Biochemist: The target is a YfbK domain-containing protein from Enterobacteriaceae, with this sequence: MCIRDRPSEDMRFRAAVDAYGQKLRGSEYLNNTSWQQIKQWAQKAKVEDPHGYRAELIRLIGLAKDLGLALIHI

The starting minibinder is: SGPALEASRMYLHALSRFKAGEIKEALRLVKKYKKRVKEMFEEAKRNGDPYASFYDDVYHALDNLEKEIKRQQ

The two are predicted to dock like this:
């Protein structure tokens, strides 16, 4: 069934979390992936968010950016 | 998952103390959180948790922060 299946929304959310982790560790800060792009991926990863995990990820991405990340910002 | 986001909050908490100039507290938190996140990583690996690599990323971020804090001391 689902012959036209794409990675599940859960898998897309996991991919956003993985990109966030890579960004936190500094391994990809020059790699065309911005905090804004990661935020957009998280926003699009799930339509329904019953546990609030998408909202919390988006909040944490914003906090990470705002802390000026000694690794990238300034 | 909730635990993965918790690990991220641990890192950002330590970072926030460091950015506020609270160097001793930041170092204390980093050391504590590295130990906790390492345990979460090992448990995630044992259980086949799809977020295992994220815990490793957070551990690495904490390790980098620890080195930066120590460099300023």
């Amino acid at each position: 069934m689902c012959i036209r299946d794409r990675p599940s929304e859960d898998m897309r959310f996991r991919a956003a979390v993985d990109a966030y982790g890579q960004k936190l560790r500094g391994s990809e800060y020059l790699n065309n992936t911005s905090w804004q792009q990661i935020k957009q991926w998280a926003q699009k990863a799930k339509v329904e968010d019953p546990h609030g995990y998408r909202a919390e990820l988006i909040r944490l991405i914003g906090l990470a950016k705002d802390l000026g990340l000694a690794l990238i910002h300034i | 998952s909730g635990p993965a986001l918790e690990a991220s909050r641990m890192y950002l908490h330590a970072l926030s103390r460091f950015k506020a100039g609270e160097i001793k507290e930041a170092l204390r938190l980093v050391k504590k959180y590295k130990k906790r996140v390492k345990e979460m990583f090992e448990e995630a690996k044992r259980n086949g948790d799809p977020y295992a690599s994220f815990y490793d990323d957070v551990y690495h971020a904490l390790d980098n922060l620890e080195k930066e804090i120590k460099r300023q001391q």

Structural biologist: All structures and binding effects here are predictions rather than measurements, and they may be mistaken.

Biochemist: What do the binder changes Y51→V, D57→T and A61→D do?

Structural biologist: They are predicted to destabilize the complex greatly. In the starting binder, Y51 lies against target R14 and V17, D57 forms a salt bridge with target R25, and A61 touches target L24. The variant cannot be placed reliably, but losing the salt bridge and putting a charge beside leucine are plausible costs.

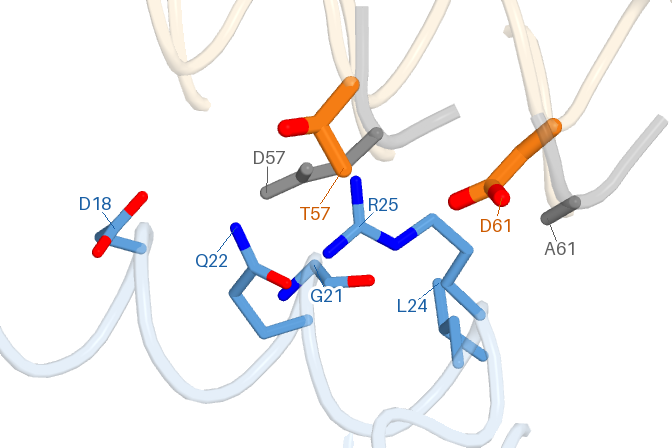
D57→T and A61→D near target G21, L24 and R25, with old side chains gray, new ones orange and target residues blue. Only one of the repeated predictions is pictured each time, with dashes for its possible hydrogen bonds; the text follows the consensus of the predictions, so the two can differ.

Biochemist: What about L5→Q, L15→I and K19→F in helix 1?

Structural biologist: A large predicted loss, with no dependable binding geometry. Binder L5 originally rests against target Y53, E56, L57 and L60, while L15 meets target L67 and K19 meets target A70. Polar glutamine may suit the largely hydrophobic patch at position 5 poorly, though the other changes could also matter.

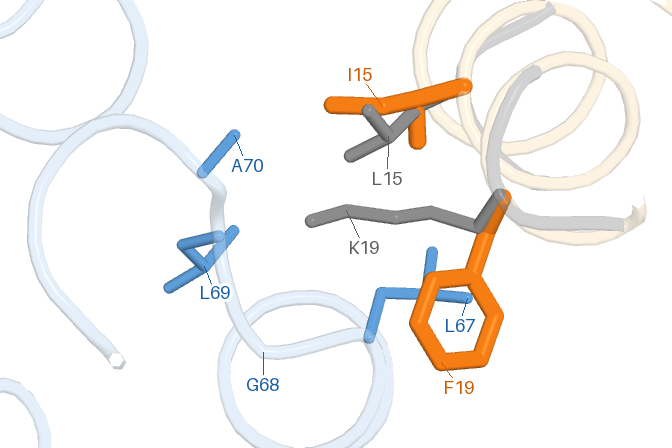
K19→F and L15→I, overlaid on the earlier pose, near target L67 and A70.

Biochemist: And G2→M, R9→D and L12→W?

Structural biologist: This variant scores about level with the parent sequence, which stays. Binder M2 reaches target V17 and Y53, and W12 hydrogen-bonds to target Y20 while lying among leucines. However, D9 replaces a salt bridge to target E56 with a like-charge pairing, and binder L15 and S16 leave target L67. Gains and losses may cancel.

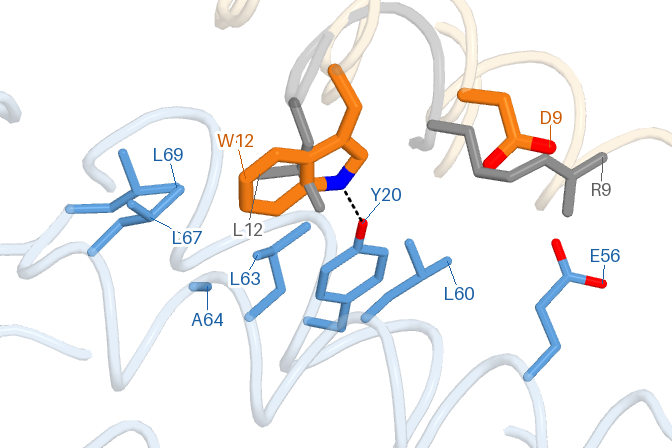
L12→W and R9→D with target Y20, E56, L63 and L67.

Biochemist: How do G2→Y, Y51→F and N64→E fare?

Structural biologist: Predicted binding is essentially unchanged, and they are not kept. Binder Y2 leans on target Y53, and F51 preserves the contacts with target R14 and V17, suggesting that the hydroxyl at 51 is dispensable. Binder E64 gives up asparagine's hydrogen bond to the backbone of target R25.

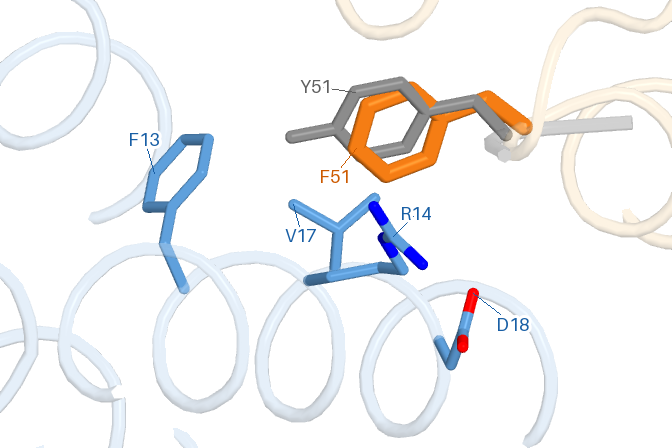
Y51→F beside target R14 and V17.

Biochemist: What happens with S16→F and Q72→N?

Structural biologist: The variant is expected to be a stronger binder and becomes the parent sequence. Binder F16 touches target L67, as serine did, perhaps offering it more nonpolar surface, and binder K19 picks up target L71. Position 72 makes no lasting target contact either way, but its contribution cannot be separated out.

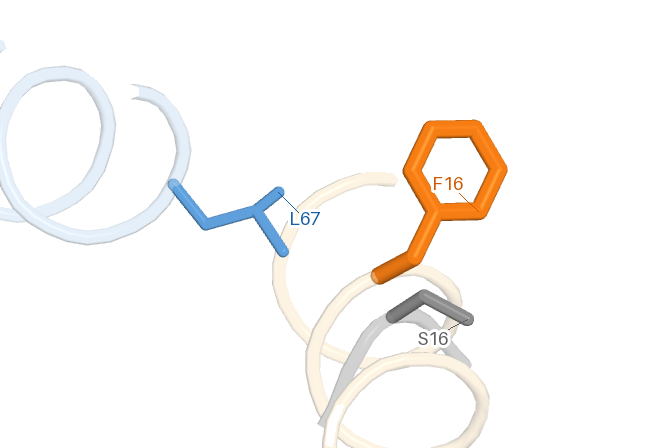
S16→F next to target L67.

Biochemist: And Y51→Q with A61→I?

Structural biologist: That scores far below the new parent sequence, and its placement is uncertain. Glutamine removes the ring that covered target R14 and V17, while branched isoleucine may be too bulky where alanine met target L24.

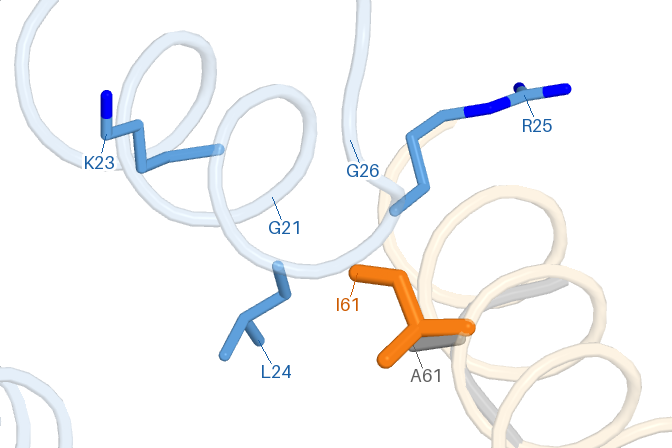
A61→I, overlaid on the earlier pose, near target G21, L24 and R25.

Biochemist: What comes of L12→V and V58→F?

Structural biologist: A much weaker binder is expected. Binder L12 spans target L60, L63, A64 and L67, whereas the shorter valine reaches only L60 and L63. Binder L5 and R9 also slip off target L60. Although F58 settles against target Y20 and L24, where valine only grazed L24, that apparently does not compensate.

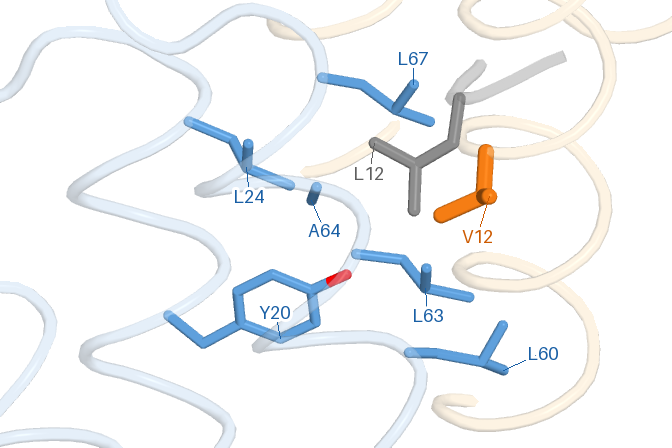
L12→V facing target L60, L63, A64 and L67.

Biochemist: How about L12→N and F54→A?

Structural biologist: They are predicted to destabilize the complex severely. Polar N12 only brushes the target's leucine patch. Binder F54 covered target V17, Y20 and G21, but alanine scarcely reaches V17. The hydrogen bond from binder S8 to target Y20 disappears too. Both binder helices seem to lose hydrophobic anchoring.

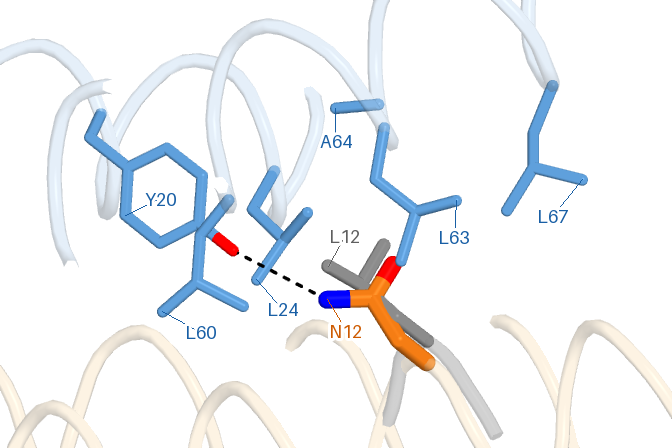
L12→N among target Y20, L60, L63 and L67.

Biochemist: What do S8→L, D57→Q and N64→E give?

Structural biologist: A large predicted loss, without a trustworthy pose. Leucine cannot make serine's hydrogen bond to target Y20, and neutral glutamine cannot replace aspartate's salt bridge to target R25. Since N64→E appeared earlier in a variant that held level, suspicion falls more on those other changes.

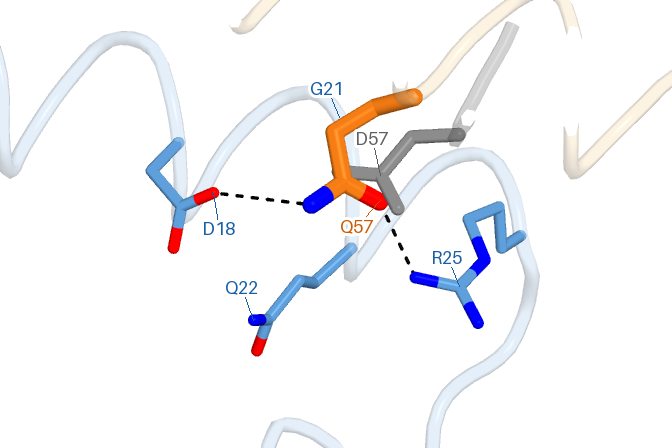
D57→Q near target G21, Q22 and R25.

Biochemist: And L15→H, F16→M and A61→K?

Structural biologist: The variant scores far below the parent sequence, and no reliable arrangement emerges. Binder L15 and F16 both lay against target L67, which may favor leucine over the more polar histidine. Lysine at 61 would put a long, positive side chain beside target L24 and near R25, possibly adding crowding and repulsion.

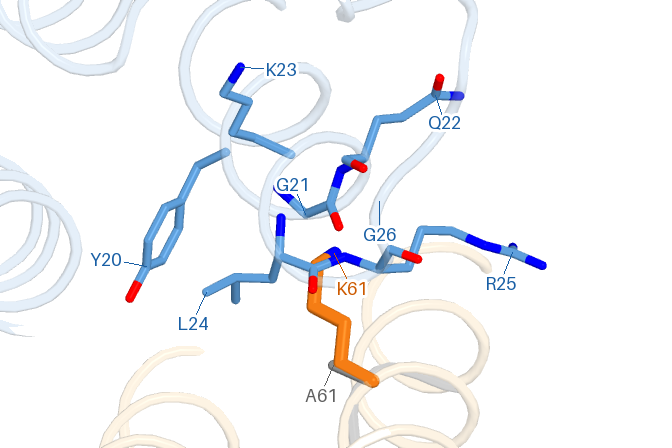
A61→K, overlaid on the earlier pose, near target K23, L24 and R25.

Biochemist: What is the effect of G2→M, M10→L and F16→S?

Structural biologist: They are predicted to stabilize the complex, and all carry forward. Glycine offered only a backbone hydrogen bond to target Y53; M2 now nestles against target F13 and Y53, its backbone bonding to target E56. Flexible methionine plausibly suits those aromatic rings, though it is not changed alone. Binder S16 still meets target L67, and L10 has no stable target contact.

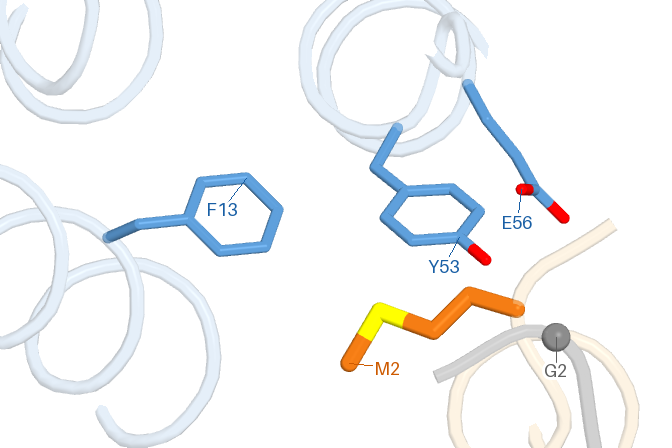
G2→M with target F13, Y53 and E56.

Biochemist: Where do L5→P, L10→M and L62→A lead?

Structural biologist: To a predicted gain, making this the parent sequence. Binder P5 keeps target E56 and L57 and trades target Y20 and L60 for Y53. Meanwhile binder M2 extends to target V47 and R54, and P3 gains target V17. Proline near the start of helix 1 may shape the preceding loop favorably. Positions 10 and 62 make no steady contact with the target but could act indirectly.

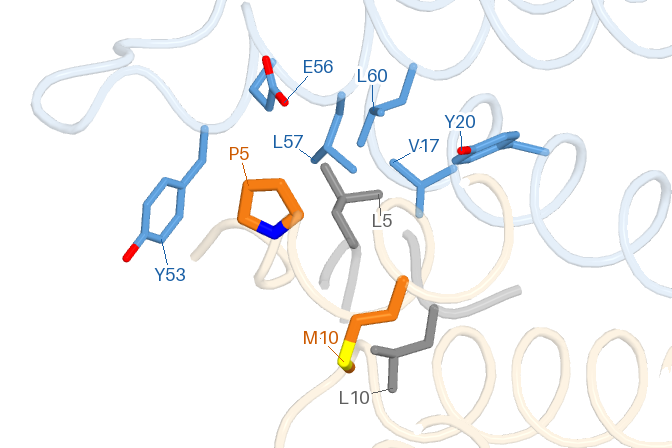
L5→P and L10→M, shown with target Y53, E56, L57 and L60.

Biochemist: What about R9→I and P50→W?

Structural biologist: This is expected to be a far weaker binder. Isoleucine touches target E56 and L57 but cannot form arginine's salt bridge to E56, and W50 loses proline's contact with target R14. The binder shifts, pulling M2 from target V47 and R54, and P3 from target V17. Because the earlier R9→D variant held level, the salt bridge alone may not explain this.

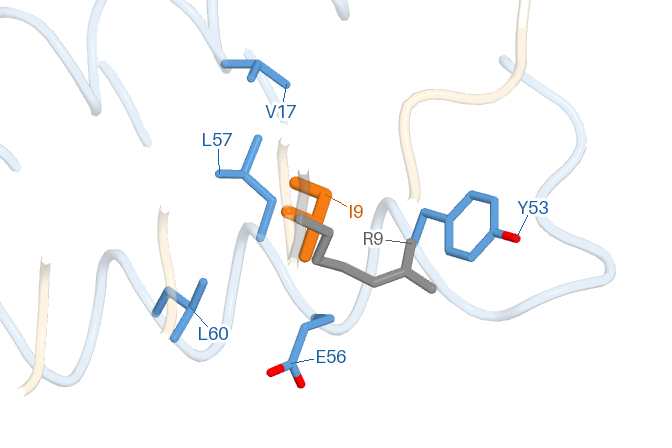
R9→I near target E56, L57 and L60, with the old binder overlaid on the new pose.

Biochemist: And P3→D, P5→L and A52→V?

Structural biologist: A predicted loss. Binder P3 sat against target V17 and L57, and charged aspartate holds neither. Leucine at 5 regains target L60, but binder M2 lets go of target F13, V47 and R54. With position 52 making no lasting target contact, a disturbed N-terminal loop seems the likelier cause.

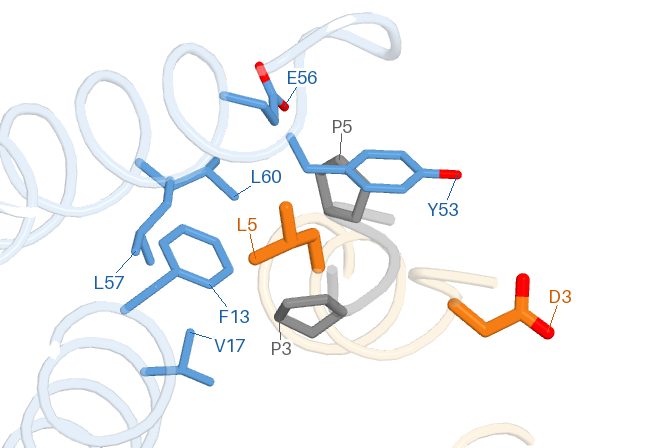
P5→L and P3→D near target V17, Y53, L57 and L60.

Biochemist: How do P3→F, P50→W and D57→E compare?

Structural biologist: They score below the parent sequence. The new side chains all find partners: F3 meets target F13, V17 and L57, W50 meets target F13, R14 and V17, and E57 retains the salt bridge to target R25. Yet binder M2 again loses target F13, V47 and R54, so the large rings may be displacing it.

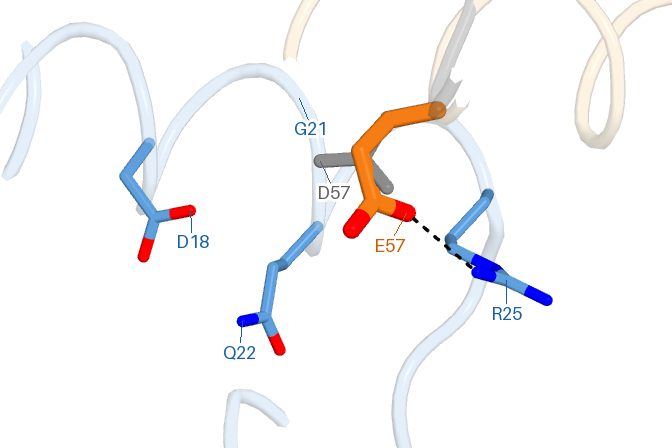
D57→E beside target G21, Q22 and R25.

Biochemist: What follows from P50→A and A61→L?

Structural biologist: The pair is predicted to destabilize the complex sharply, leaving the binding mode unresolved. Binder P50 had touched target R14, and A61 sat against target L24 and R25. Aspartate, isoleucine, lysine and leucine at 61 all accompany large predicted losses, which suggests limited room, although none appears alone.

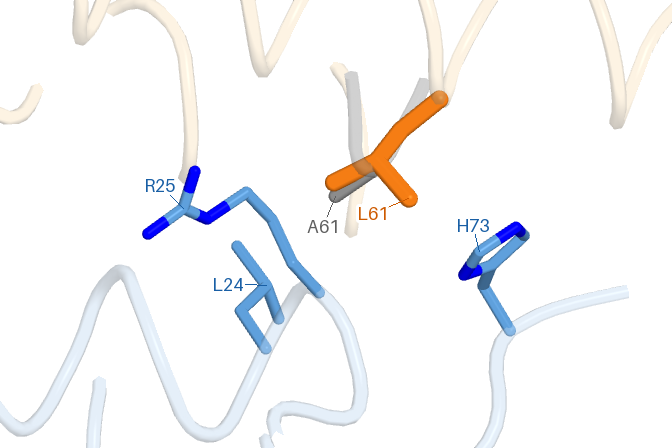
A61→L with target L24, R25 and H73.

Biochemist: Suppose P3→D and P5→L come with H13→E?

Structural biologist: A weaker binder is expected. Binder D3 loses target V17 and L57, and M2 loses target F13, V47 and R54, even as L5 recovers target L60. Neither residue at 13 engages the target steadily. Seeing this pattern with a different accompanying change strengthens the case against the shared pair.

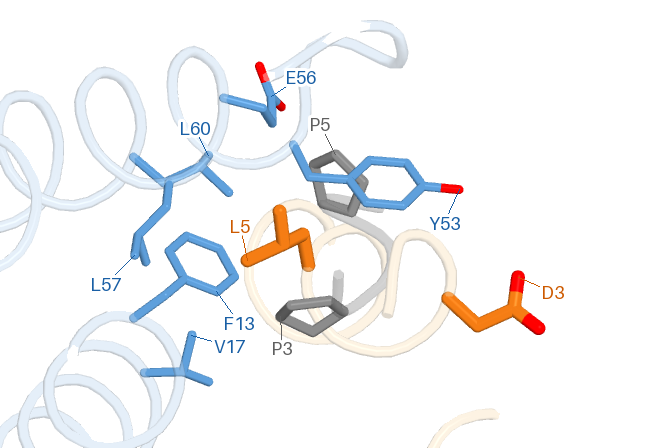
P5→L and P3→D with target F13, V17, Y53 and L57.

Biochemist: And L12→F, K19→I and P50→A?

Structural biologist: That variant scores below the parent sequence. Binder F12 keeps leucine's partners and adds target L69, and A50 still touches target R14. But I19 loses lysine's hydrogen bond to the backbone of target L67, and binder L15 and S16 come away from that leucine. They did so with W12 too, hinting that a ring at 12 props this end of the helix away.

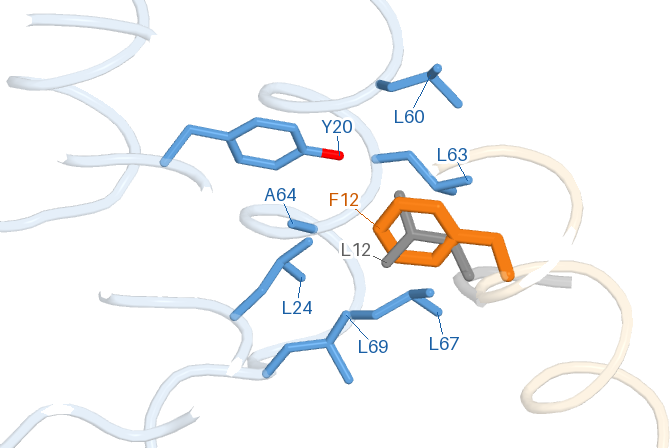
L12→F among target L60, L63, A64, L67 and L69.

Biochemist: Which design is best overall?

Structural biologist: The one that differs from the start by G2→M, L5→P, L62→A and Q72→N. It is expected to be a much stronger binder than the starting design, and its interface is predicted with confidence. Its sequence is: SMPAPEASRMYLHALSRFKAGEIKEALRLVKKYKKRVKEMFEEAKRNGDPYASFYDDVYHAADNLEKEIKRNQ

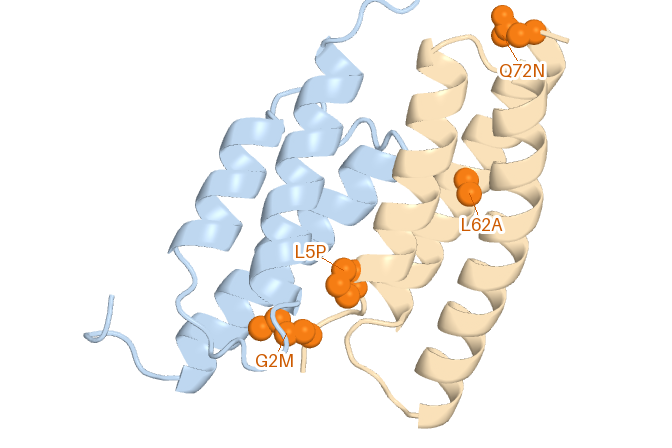
The whole final complex, with the target pale blue, the binder pale orange and side chains that differ from the start as orange spheres.

Biochemist: So what does this target want from a binder?

Structural biologist: The predictions favor closely fitted nonpolar side chains supported by polar contacts, though changes always came in groups, so individual roles are inferred. At the binder's N-terminus, they favor methionine at 2, reaching target F13, V47, Y53 and R54, with prolines at 3 and 5. Along helix 1, they favor leucine at 12 on target L60, L63, A64 and L67, with L15 and K19 also holding target L67. Binder S8 supplies a hydrogen bond to target Y20 and R9 a salt bridge to target E56, while position 16 accepts serine or phenylalanine.

In helix 3 and the loop before it, the preference is for aromatic rings at 51 and 54 around target V17, an acidic residue at 57 for target R25, and little alanine at 61 against target L24. The predictions argue against enlarging 61, putting a short or polar side chain at 12, stripping away those rings or the charge at 57, and adding contacts elsewhere at the price of dislodging M2.